The starting design was an 82-residue minibinder that sat against its target, coenzyme PQQ synthesis D from Thermodesulfobacteriota, by way of a short strand, the loop leading into it and two helices. All structures and binding changes described here were predicted computationally, and none was observed in an experiment.

Target sequence: MSWFSKRPPQPTIPRSEALNMVPVRNSGVQATSTPDGLVRLAYPLAIKPWFGRLAEKVNLWDQRPMIKRLELDEMGSFVWDRIDGQRSVRRIAGEFAAHYGLQPREAELSVTAFIKTIGQRGLIGLR

Starting binder: NEFLREFERLKPEFEKYLKRVRKRERRREKKLTFAEKSARDAEQSIVQEALIEFFEERGLKNPELFLALLDYFEKEVELKEQ

In silico complex, binder last:
């Protein structure tokens, strides 16, 4: 497994309640673009305390910060770009449906699943 | 010196370990839904996490050795992505 602390599973939120929530990017997440216009995310790696303390003793963080990098595809990038702390998940899904020509329910399922995925990785919060 | 001997000894061992990790990750990806596949770990992160696990399993606690191996294998990833 990874050196990440294992967390208990997050409580399941009904889809209807999740749709009304507003995702907010975590401030520690940095975003850049690929040459193809896709989003790449970088955020600090959560590591076990023993490794973190050892790395501090020799300035490992200054030489090579432990950063986790995530690459979003075109649809994931579209959703990420609309996570602004103002748009609800429902509004993002509506824009997703309109852009990709999807039925509203298909877009809601896809966007909710993506939001849950990046939320479980600690990249966003839900208000 | 002892550092160089350990580096050269661990390099092929980690290479084999990393191949197993990559195979495991490819199998996991085949089972993911479309939405889950929209956010994938960069290859550099796969290497980094694998090396941390490799050191943990072997009880290795030498940060300079960790950095040297990390630099080596991340450089290989960068060269292959050119």
């Amino acid at each position: 497994m990874s050196w990440f602390s294992k967390r208990p599973p997050q409580p399941t939120i009904p889809r209807s309640e999740a749709l009304n929530m507003v995702p907010v990017r975590n401030s520690g997440v940095q975003a850049t673009s690929t040459p193809d216009g896709l989003v790449r995310l970088a955020y600090p790696l959560a590591i076990k305390p023993w490794f973190g303390r050892l790395a501090e003793k020799v300035n490992l963080w200054d030489q090579r910060p432990m950063i986790k990098r995530l690459e979003l595809d075109e649809m994931g990038s579209f959703v990420w770009d609309r996570i602004d702390g103002q748009r609800s998940v429902r509004r993002i899904a509506g824009e997703f449906a309109a852009h990709y020509g999807l039925q509203p329910r298909e877009a809601e399922l896809s966007v909710t699943a993506f939001i849950k995925t990046i939320g479980q990785r600690g990249l966003i919060g839900l208000r | 010196n002892e550092f160089l001997r350990e580096f050269e000894r661990l390099k092929p061992e980690f290479e084999k370990y990393l191949k197993r990790v990559r195979k495991r990750e490819r199998r996991r990806e085949k089972k993911l839904t479309f939405a889950e596949k929209s956010a994938r770990d960069a290859e550099q992160s796969i290497v980094q996490e694998a090396l941390i696990e490799f050191f943990e399993e072997r009880g290795l606690k030498n940060p300079e050795l960790f950095l040297a191996l990390l630099d080596y294998f991340e450089k290989e990833v960068e060269l292959k992505e050119q």

Binder S38, R40 and A42 made backbone hydrogen bonds with target D73, E71 and R69, pairing along a target strand. Just upstream, binder F34 and A35 rested on target M75 and A113. The binder's second and third helices covered a hydrophobic patch around target F51, L54 and M66, while their acidic side chains met target K48, R64 and K68. Each mutant was made from the best design so far, the incumbent.

## Mutant 1: F34L/K37E/L60F

For F34L/K37E/L60F, the predicted direction of binding was steeply downward. All three sites lay in binder loops: F34 had rested on target M75, while K37 and L60 only grazed target D73 and W50. The mutant could not be placed reliably. Leucine may have covered the methionine less well, and the new glutamate may have repelled target D73.

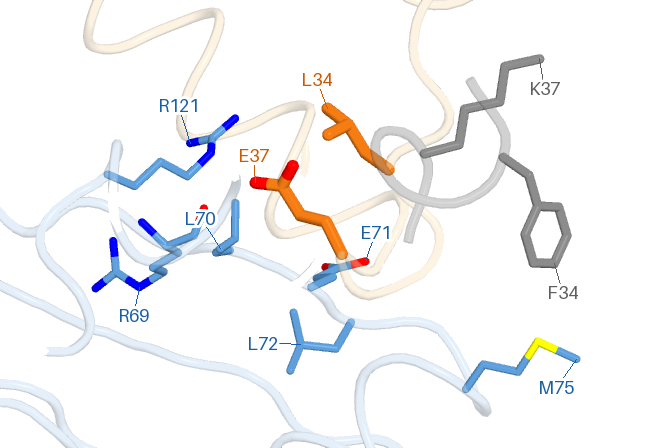
F34L and K37E laid onto the earlier pose, with old side chains gray, new ones orange, and target residues including E71, L72 and M75 blue. Here and below, any dashes link polar atoms that lie close in one sampled model; the description keeps to bonds found in a majority of the models.

## Mutant 2: Q48M/E56A/F66M

In the Q48M/E56A/F66M mutant, the modelled interaction was greatly weakened. In the binder's second helix, Q48 had hydrogen-bonded to the backbone of target I67, and E56 had paired with target K48. In the third, F66 had lain against target F51 and M66. No dependable pose emerged, plausibly because two polar links and an aromatic contact went at once.

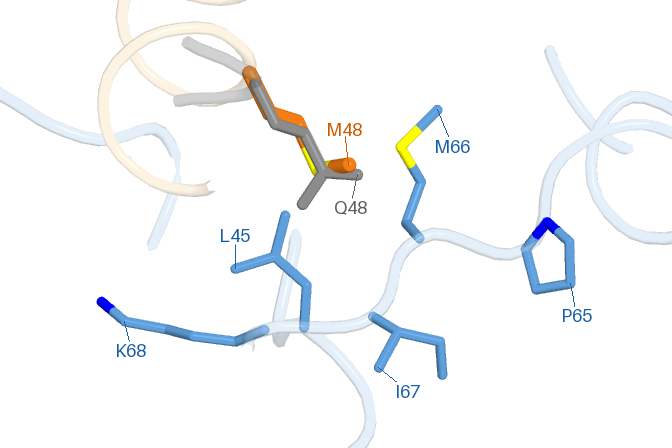
Q48M superposed on the earlier pose, beside target M66, I67 and K68.

## Mutant 3: E64V/F66T/E74P

The computed consequence of E64V/F66T/E74P was poorer binding. Along the binder's third helix, E64 had no regular partner, F66 covered target F51 and M66, and E74 formed a salt bridge with target R64. The new placement was uncertain, but threonine offers much less hydrophobic surface than phenylalanine, and proline would remove the charge and could distort the helix.

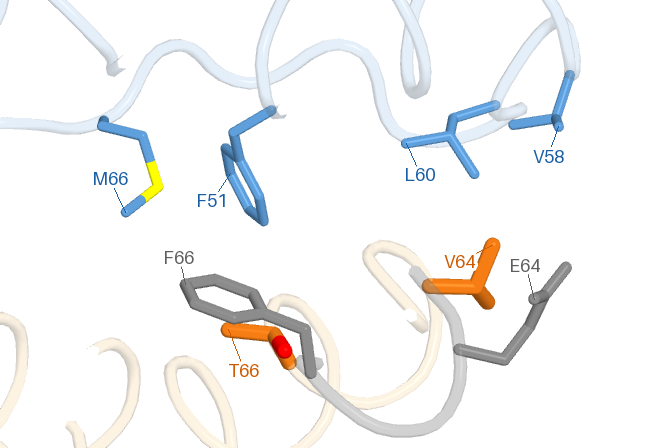
F66T and E64V with target F51, V58, L60 and M66.

## Mutant 4: A35S/E49Y/E56D

With A35S/E49Y/E56D, predicted binding went down. Binder A35 had touched target A113 from the loop, and E49 and E56 had reached target K68 and K48 from the second helix. Tyrosine cannot supply a salt bridge, and aspartate keeps the charge but shortens the reach. Either might have mattered, though there was no trustworthy pose to check.

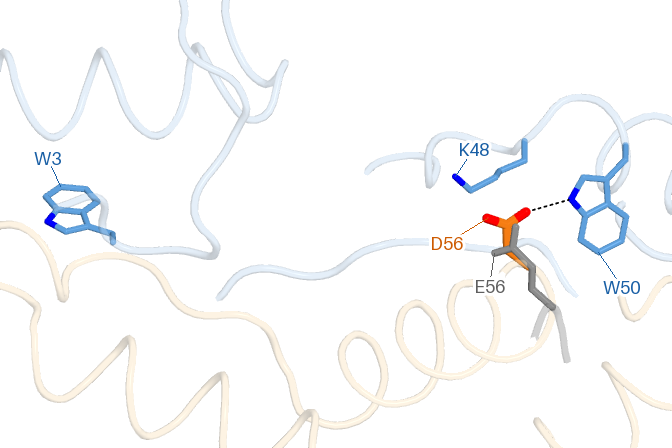
E56D with target W3, K48 and W50.

## Mutant 5: A39K/D41W/S45V

In A39K/D41W/S45V, the interaction was predicted to be much weaker. On the binder strand, A39 had faced target L70, and D41 had bridged target K68 and R121. Just beyond, binder S45 had bonded to the backbone of target R69. The complex was left unresolved, perhaps because a charge now faced a leucine, a bulky ring crowded the strand and valine lacked the serine's hydroxyl.

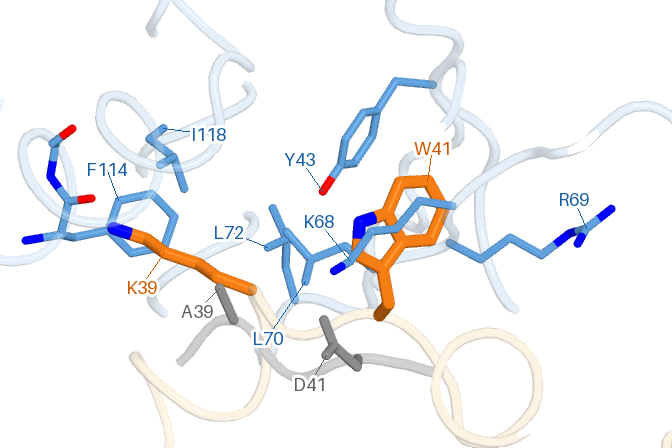
D41W and A39K laid onto the earlier pose, near target K68, L70, L72 and F114.

## Mutant 6: S45D/E56Y

The expected effect of S45D/E56Y was to worsen binding. Both replacements were in the binder's second helix, and no clear pose resulted. Aspartate could not donate a hydrogen bond to the backbone of target R69 as serine presumably had. Tyrosine might still lie on target W50, but would forfeit the salt bridge to target K48.

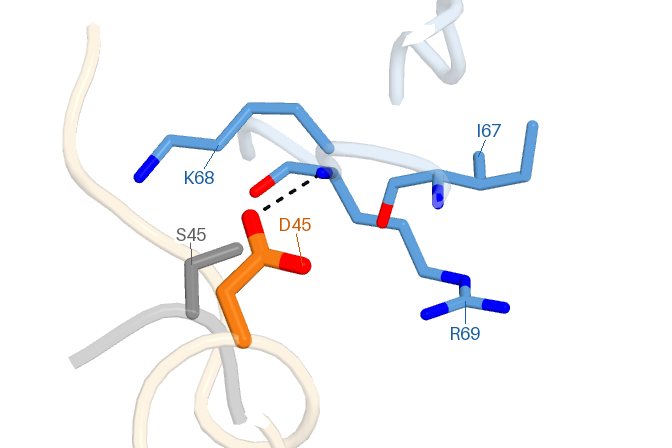
S45D beside target I67, K68 and R69.

## Mutant 7: K37R/R40L/L67W

For K37R/R40L/L67W, the predicted direction was upward. In the binder's third helix, L67 had touched target L60 and R64, whereas tryptophan spread across target W61, R64 and M66. Binder R37 only brushed target D73, as the lysine had, and L40 kept the backbone bond to target E71. The broader ring seemed the likeliest source of the gain, although it was not tested alone. Binder S38 lost a hydrogen bond to target D73, yet this mutant became the incumbent.

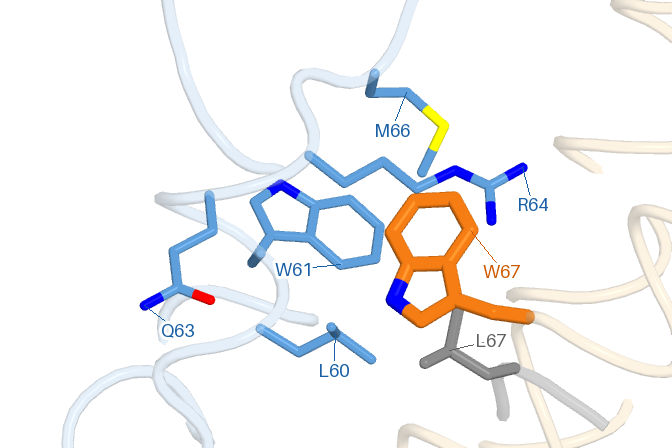
L67W among target L60, W61, R64 and M66.

## Mutant 8: L40H/E64T/F66V

In the L40H/E64T/F66V mutant, the computed interaction was severely weakened. Binder L40 had held target E71 through its backbone, which histidine could also do, and E64 had no lasting contact. Binder F66, however, had by now settled against target W61 and M66. Without a credible pose, I could only suspect the valine, which is smaller and less comfortable in a helix.

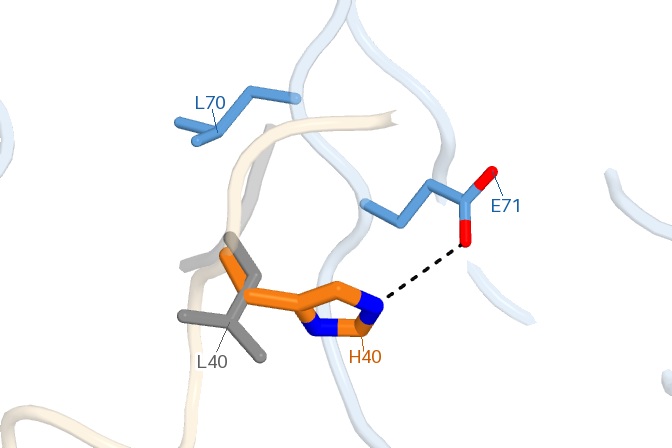
L40H next to target L70 and E71.

## Mutant 9: L40F/P63Y/E74D

The predicted consequence of L40F/P63Y/E74D was far poorer binding. Binder L40 had supplied the backbone bond to target E71, while P63 and E74 only skimmed target L60 and R69. These contacts did not explain so large a loss, and the mutant had no well-defined position. Exchanging proline for tyrosine may have unsettled the start of the third helix.

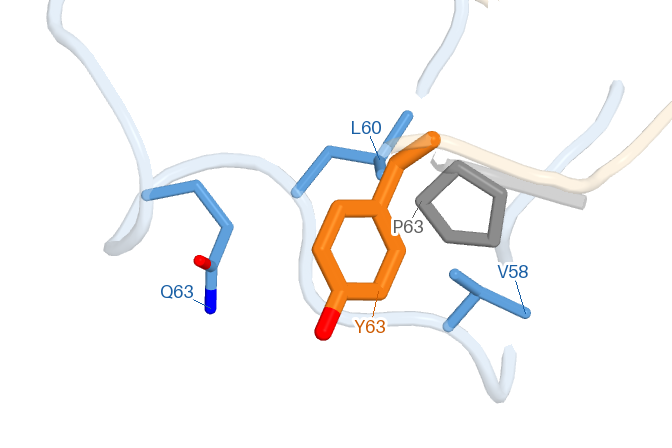
P63Y with target V58, L60 and Q63.

## Mutant 10: L40N/K61Y

With L40N/K61Y, modelled binding moved downward. Binder K61, in the loop between the second and third helices, had leaned on target L54, and L40 had paired with target E71. Asparagine is a poorer strand former than leucine, and a rigid ring may not fit where a flexible lysine did, but the pose was too uncertain to distinguish these ideas.

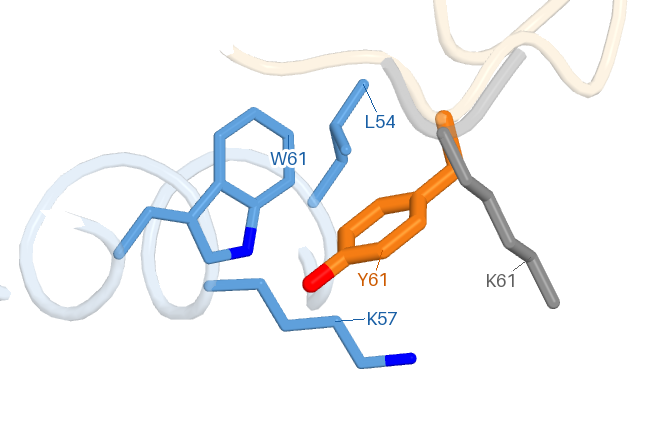
K61Y near target L54, K57 and W61.

## Mutant 11: E36N/S45Q

In E36N/S45Q, the predicted interaction was weakened. Binder Q45 kept the bond to the backbone of target R69 and added packing on target K68, but the pose shifted. Where binder E36 had grazed target T117, N36 made a backbone bond with target E71 and touched target D73. Binder F34 took over the backbone bond to target D73 from S38, and binder A35 and S38 left target A113 and F114. This slip of the loop may have cost more than the new contacts returned.

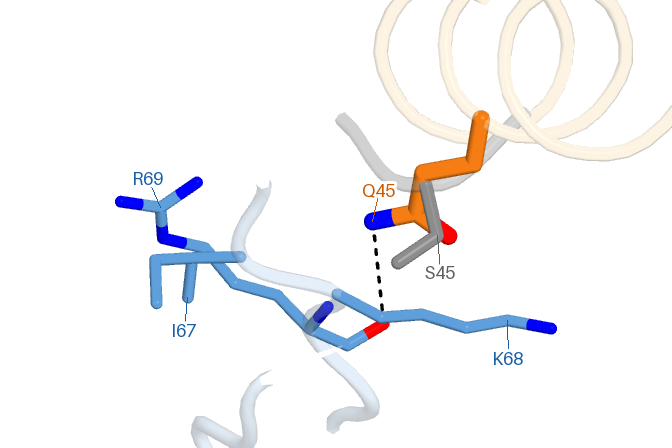
S45Q alongside target I67, K68 and R69.

## Mutant 12: D41P/A42S

The computed effect of D41P/A42S was a large loss of binding. Binder D41 had formed salt bridges with target K68 and R121. Binder A42, just past the strand, had bonded to the backbone of target R69 and fitted against target R69 and E71. Proline removed the charge and serine put a hydroxyl in a close-packed spot, but with no reliable pose I could not apportion the loss.

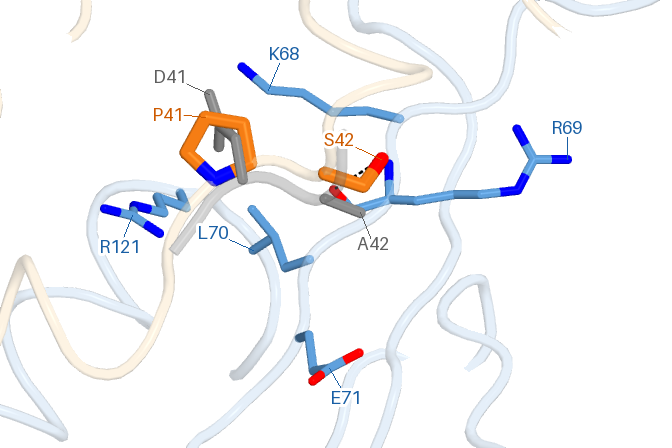
A42S and D41P with target K68, R69, E71 and R121.

## Mutant 13: S38W/A39V/S45Q

For S38W/A39V/S45Q, predicted binding went up. Binder W38 kept the serine's backbone bond to target D73 and contact with target F114, and extended into a pocket lined by target M75, G76, F96, S110 and V111. Binder V39 pressed on target L70, L72 and F114, where alanine had made only glancing contacts. Binder Q45 added packing on target K68 and R69.

Since S45Q had also appeared in a losing mutant, better hydrophobic filling at binder positions 38 and 39 was the more plausible cause. All three replacements were carried forward.

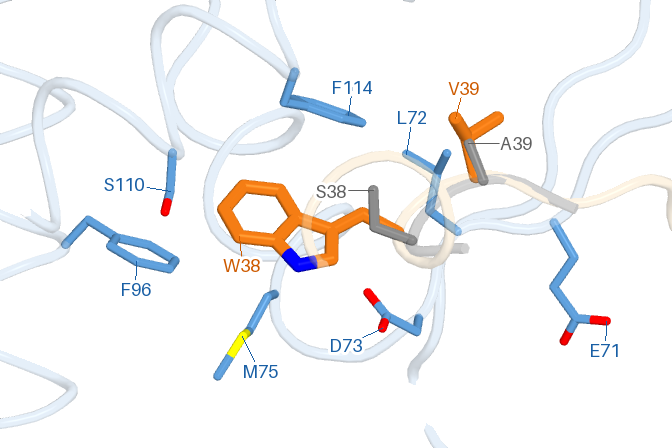
S38W and A39V among target L72, D73, M75, F96 and F114.

## Mutant 14: A35R/L40I/I52T/F66V

In A35R/L40I/I52T/F66V, the modelled interaction was drastically weakened. Binder A35 had sat lightly by target A113, and L40 had paired with target E71. From the helices, binder I52 had covered target F51, L54 and M66, and F66 had covered target L60 and M66. No convincing pose remained. Shrinking both side chains probably left that hydrophobic patch poorly covered, though arginine might also have crowded the loop.

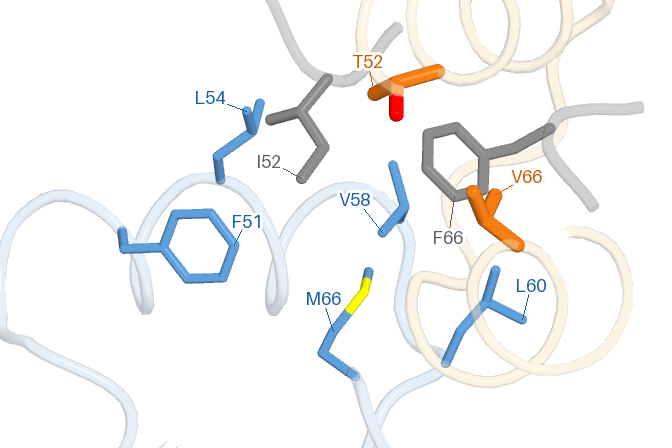
I52T and F66V superposed on the earlier pose, with target F51, L54, L60 and M66.

## Mutant 15: W38F/E53S

The expected consequence of W38F/E53S was much worse binding. Binder F38 kept the backbone bond to target D73 and still touched target M75, G76, F96 and F114, but lost the tryptophan's packing on target D73, S110 and V111. Binder position 53, in the second helix, had no regular contact before or after. That pointed to a pocket underfilled by the single ring, although serine could also have destabilized the helix.

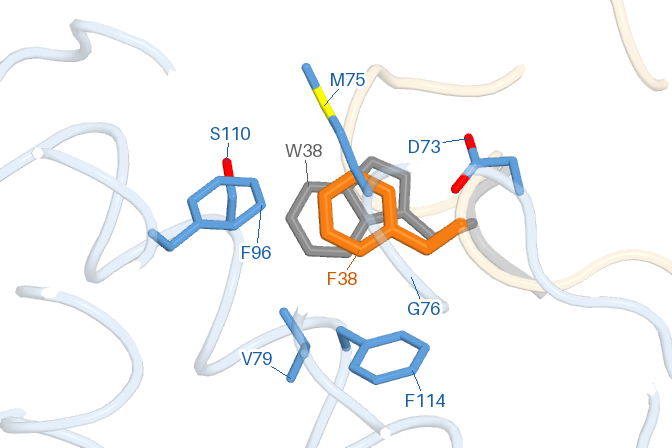
W38F with target D73, M75, F96, S110 and F114.

## Mutant 16: A35P/L40R/D41P/E64K

With A35P/L40R/D41P/E64K, the computed direction of binding was upward. The restored binder R40 added packing and a salt bridge to its backbone bond with target E71, while P41 gave up the salt bridge to target K68. Binder P35 touched the target only lightly, K64 found no stable partner, and F34 moved from target M75 to target S110 and A113.

The prolines may have stiffened this segment in a useful shape, and the arginine may have offset the lost charge pair. D41P, previously part of a large loss, was evidently acceptable in this setting. The mutant became the incumbent.

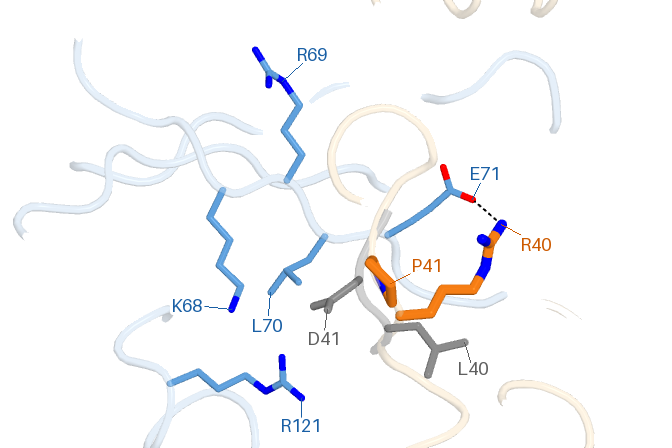
D41P and L40R beside target K68, L70, E71 and R121.

## Mutant 17: E29Q/L32K

In the E29Q/L32K mutant, the predicted interaction was strengthened. Neither binder position 29, in the first helix, nor 32, in the following loop, held a lasting target contact before or after, so the contacts offered no explanation. A more positive surface, or the removal of a possibly exposed leucine, might have helped indirectly. Both replacements were kept.

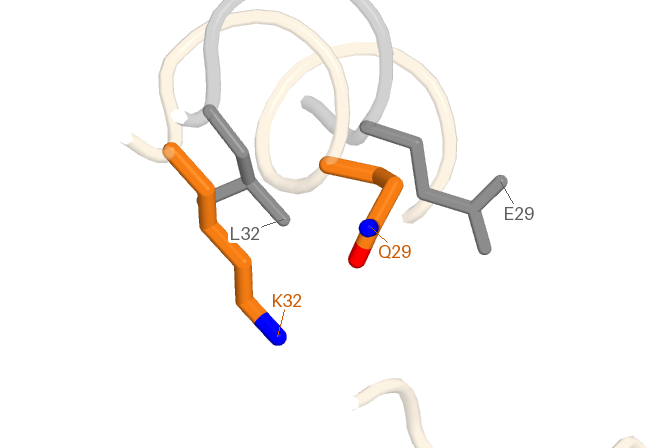
E29Q and L32K, with no target residue near enough to draw.

## Mutant 18: R40L/Q48I/E56M/D71F

The modelled effect of R40L/Q48I/E56M/D71F was a sharp fall in binding. Binder R40 had lain on target E71, and E56 on target L54. Binder Q48 had bonded to the backbone of target I67, and D71 had paired with target R64. The mutant could not be positioned with confidence. Earlier incumbents had tolerated L40, so I suspected the helix replacements, particularly isoleucine and phenylalanine, which could not keep those polar links.

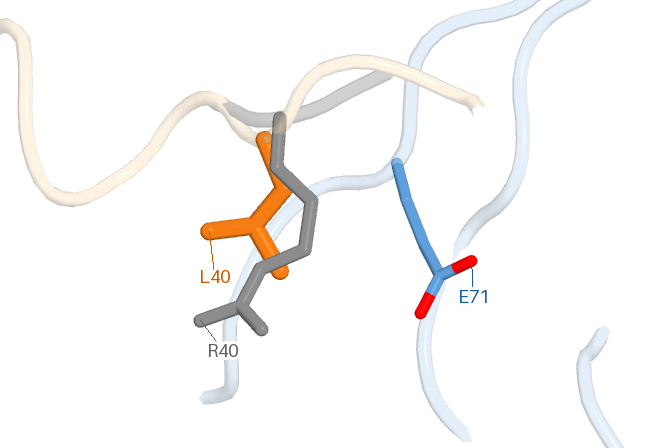
R40L opposite target E71.

## Mutant 19: R26E/A42S

For R26E/A42S, predicted binding declined. Binder S42 kept the backbone pairing with target R69 and added another hydrogen bond to that backbone, but lost alanine's packing on target E71. Binder E49 gained a contact with target W50, and position 26, in the first helix, remained without a partner. The contacts did not readily explain the loss; burying a hydroxyl or reversing a distant charge may have carried a cost. The incumbent stood.

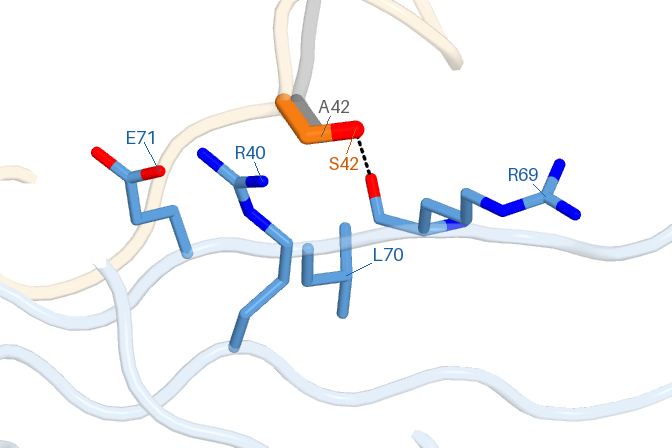
A42S with target R40, R69, L70 and E71.

## The final design and what the target wants

The best design was mutant 17, predicted to bind far better than the start. It carried E29Q/L32K/A35P/K37R/S38W/A39V/D41P/S45Q/E64K/L67W, with position 40 back at its original arginine.

Final binder: NEFLREFERLKPEFEKYLKRVRKRERRRQKKKTFPERWVRPAEQQIVQEALIEFFEERGLKNPKLFWALLDYFEKEVELKEQ

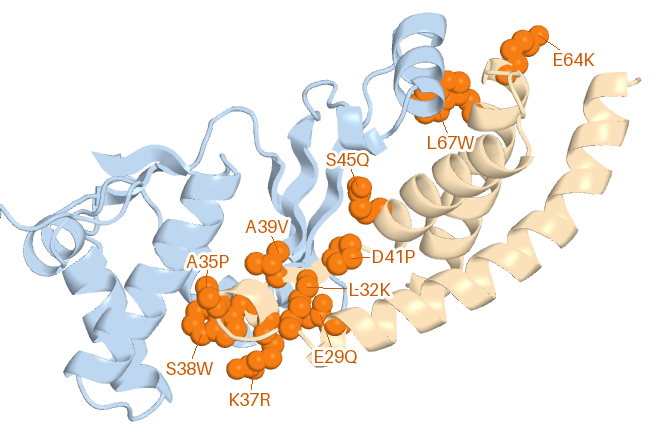
The whole final complex, with the target pale blue, the binder pale orange and side chains that differ from the start as orange spheres.

The predictions favored a binder that paired its backbone with target D73, E71 and R69 through positions 38, 40 and 42, and filled the hydrophobic surface alongside. That meant tryptophan at 38 for the pocket around target M75, F96 and F114, and valine at 39 against target L70 and L72. Arginine or leucine served at binder position 40, and alanine at 42. Glutamines at binder positions 45 and 48 continued the hydrogen bonding along the target backbone.

On the patch around target M66, they favored large hydrophobic side chains, supplied by binder I52, F66 and W67. At its edge, the acidic binder residues D71 and E74 met target R64 and R69.

Because no replacement was tested alone, the cautions rest on combinations. The predictions went against mutants that put a smaller side chain at binder position 38, 52 or 66, made 48 hydrophobic, replaced E56 or put serine at 42. Individual salt bridges could be given up, as at binder D41, but every predicted improvement kept the backbone pairing and the cover over target M66.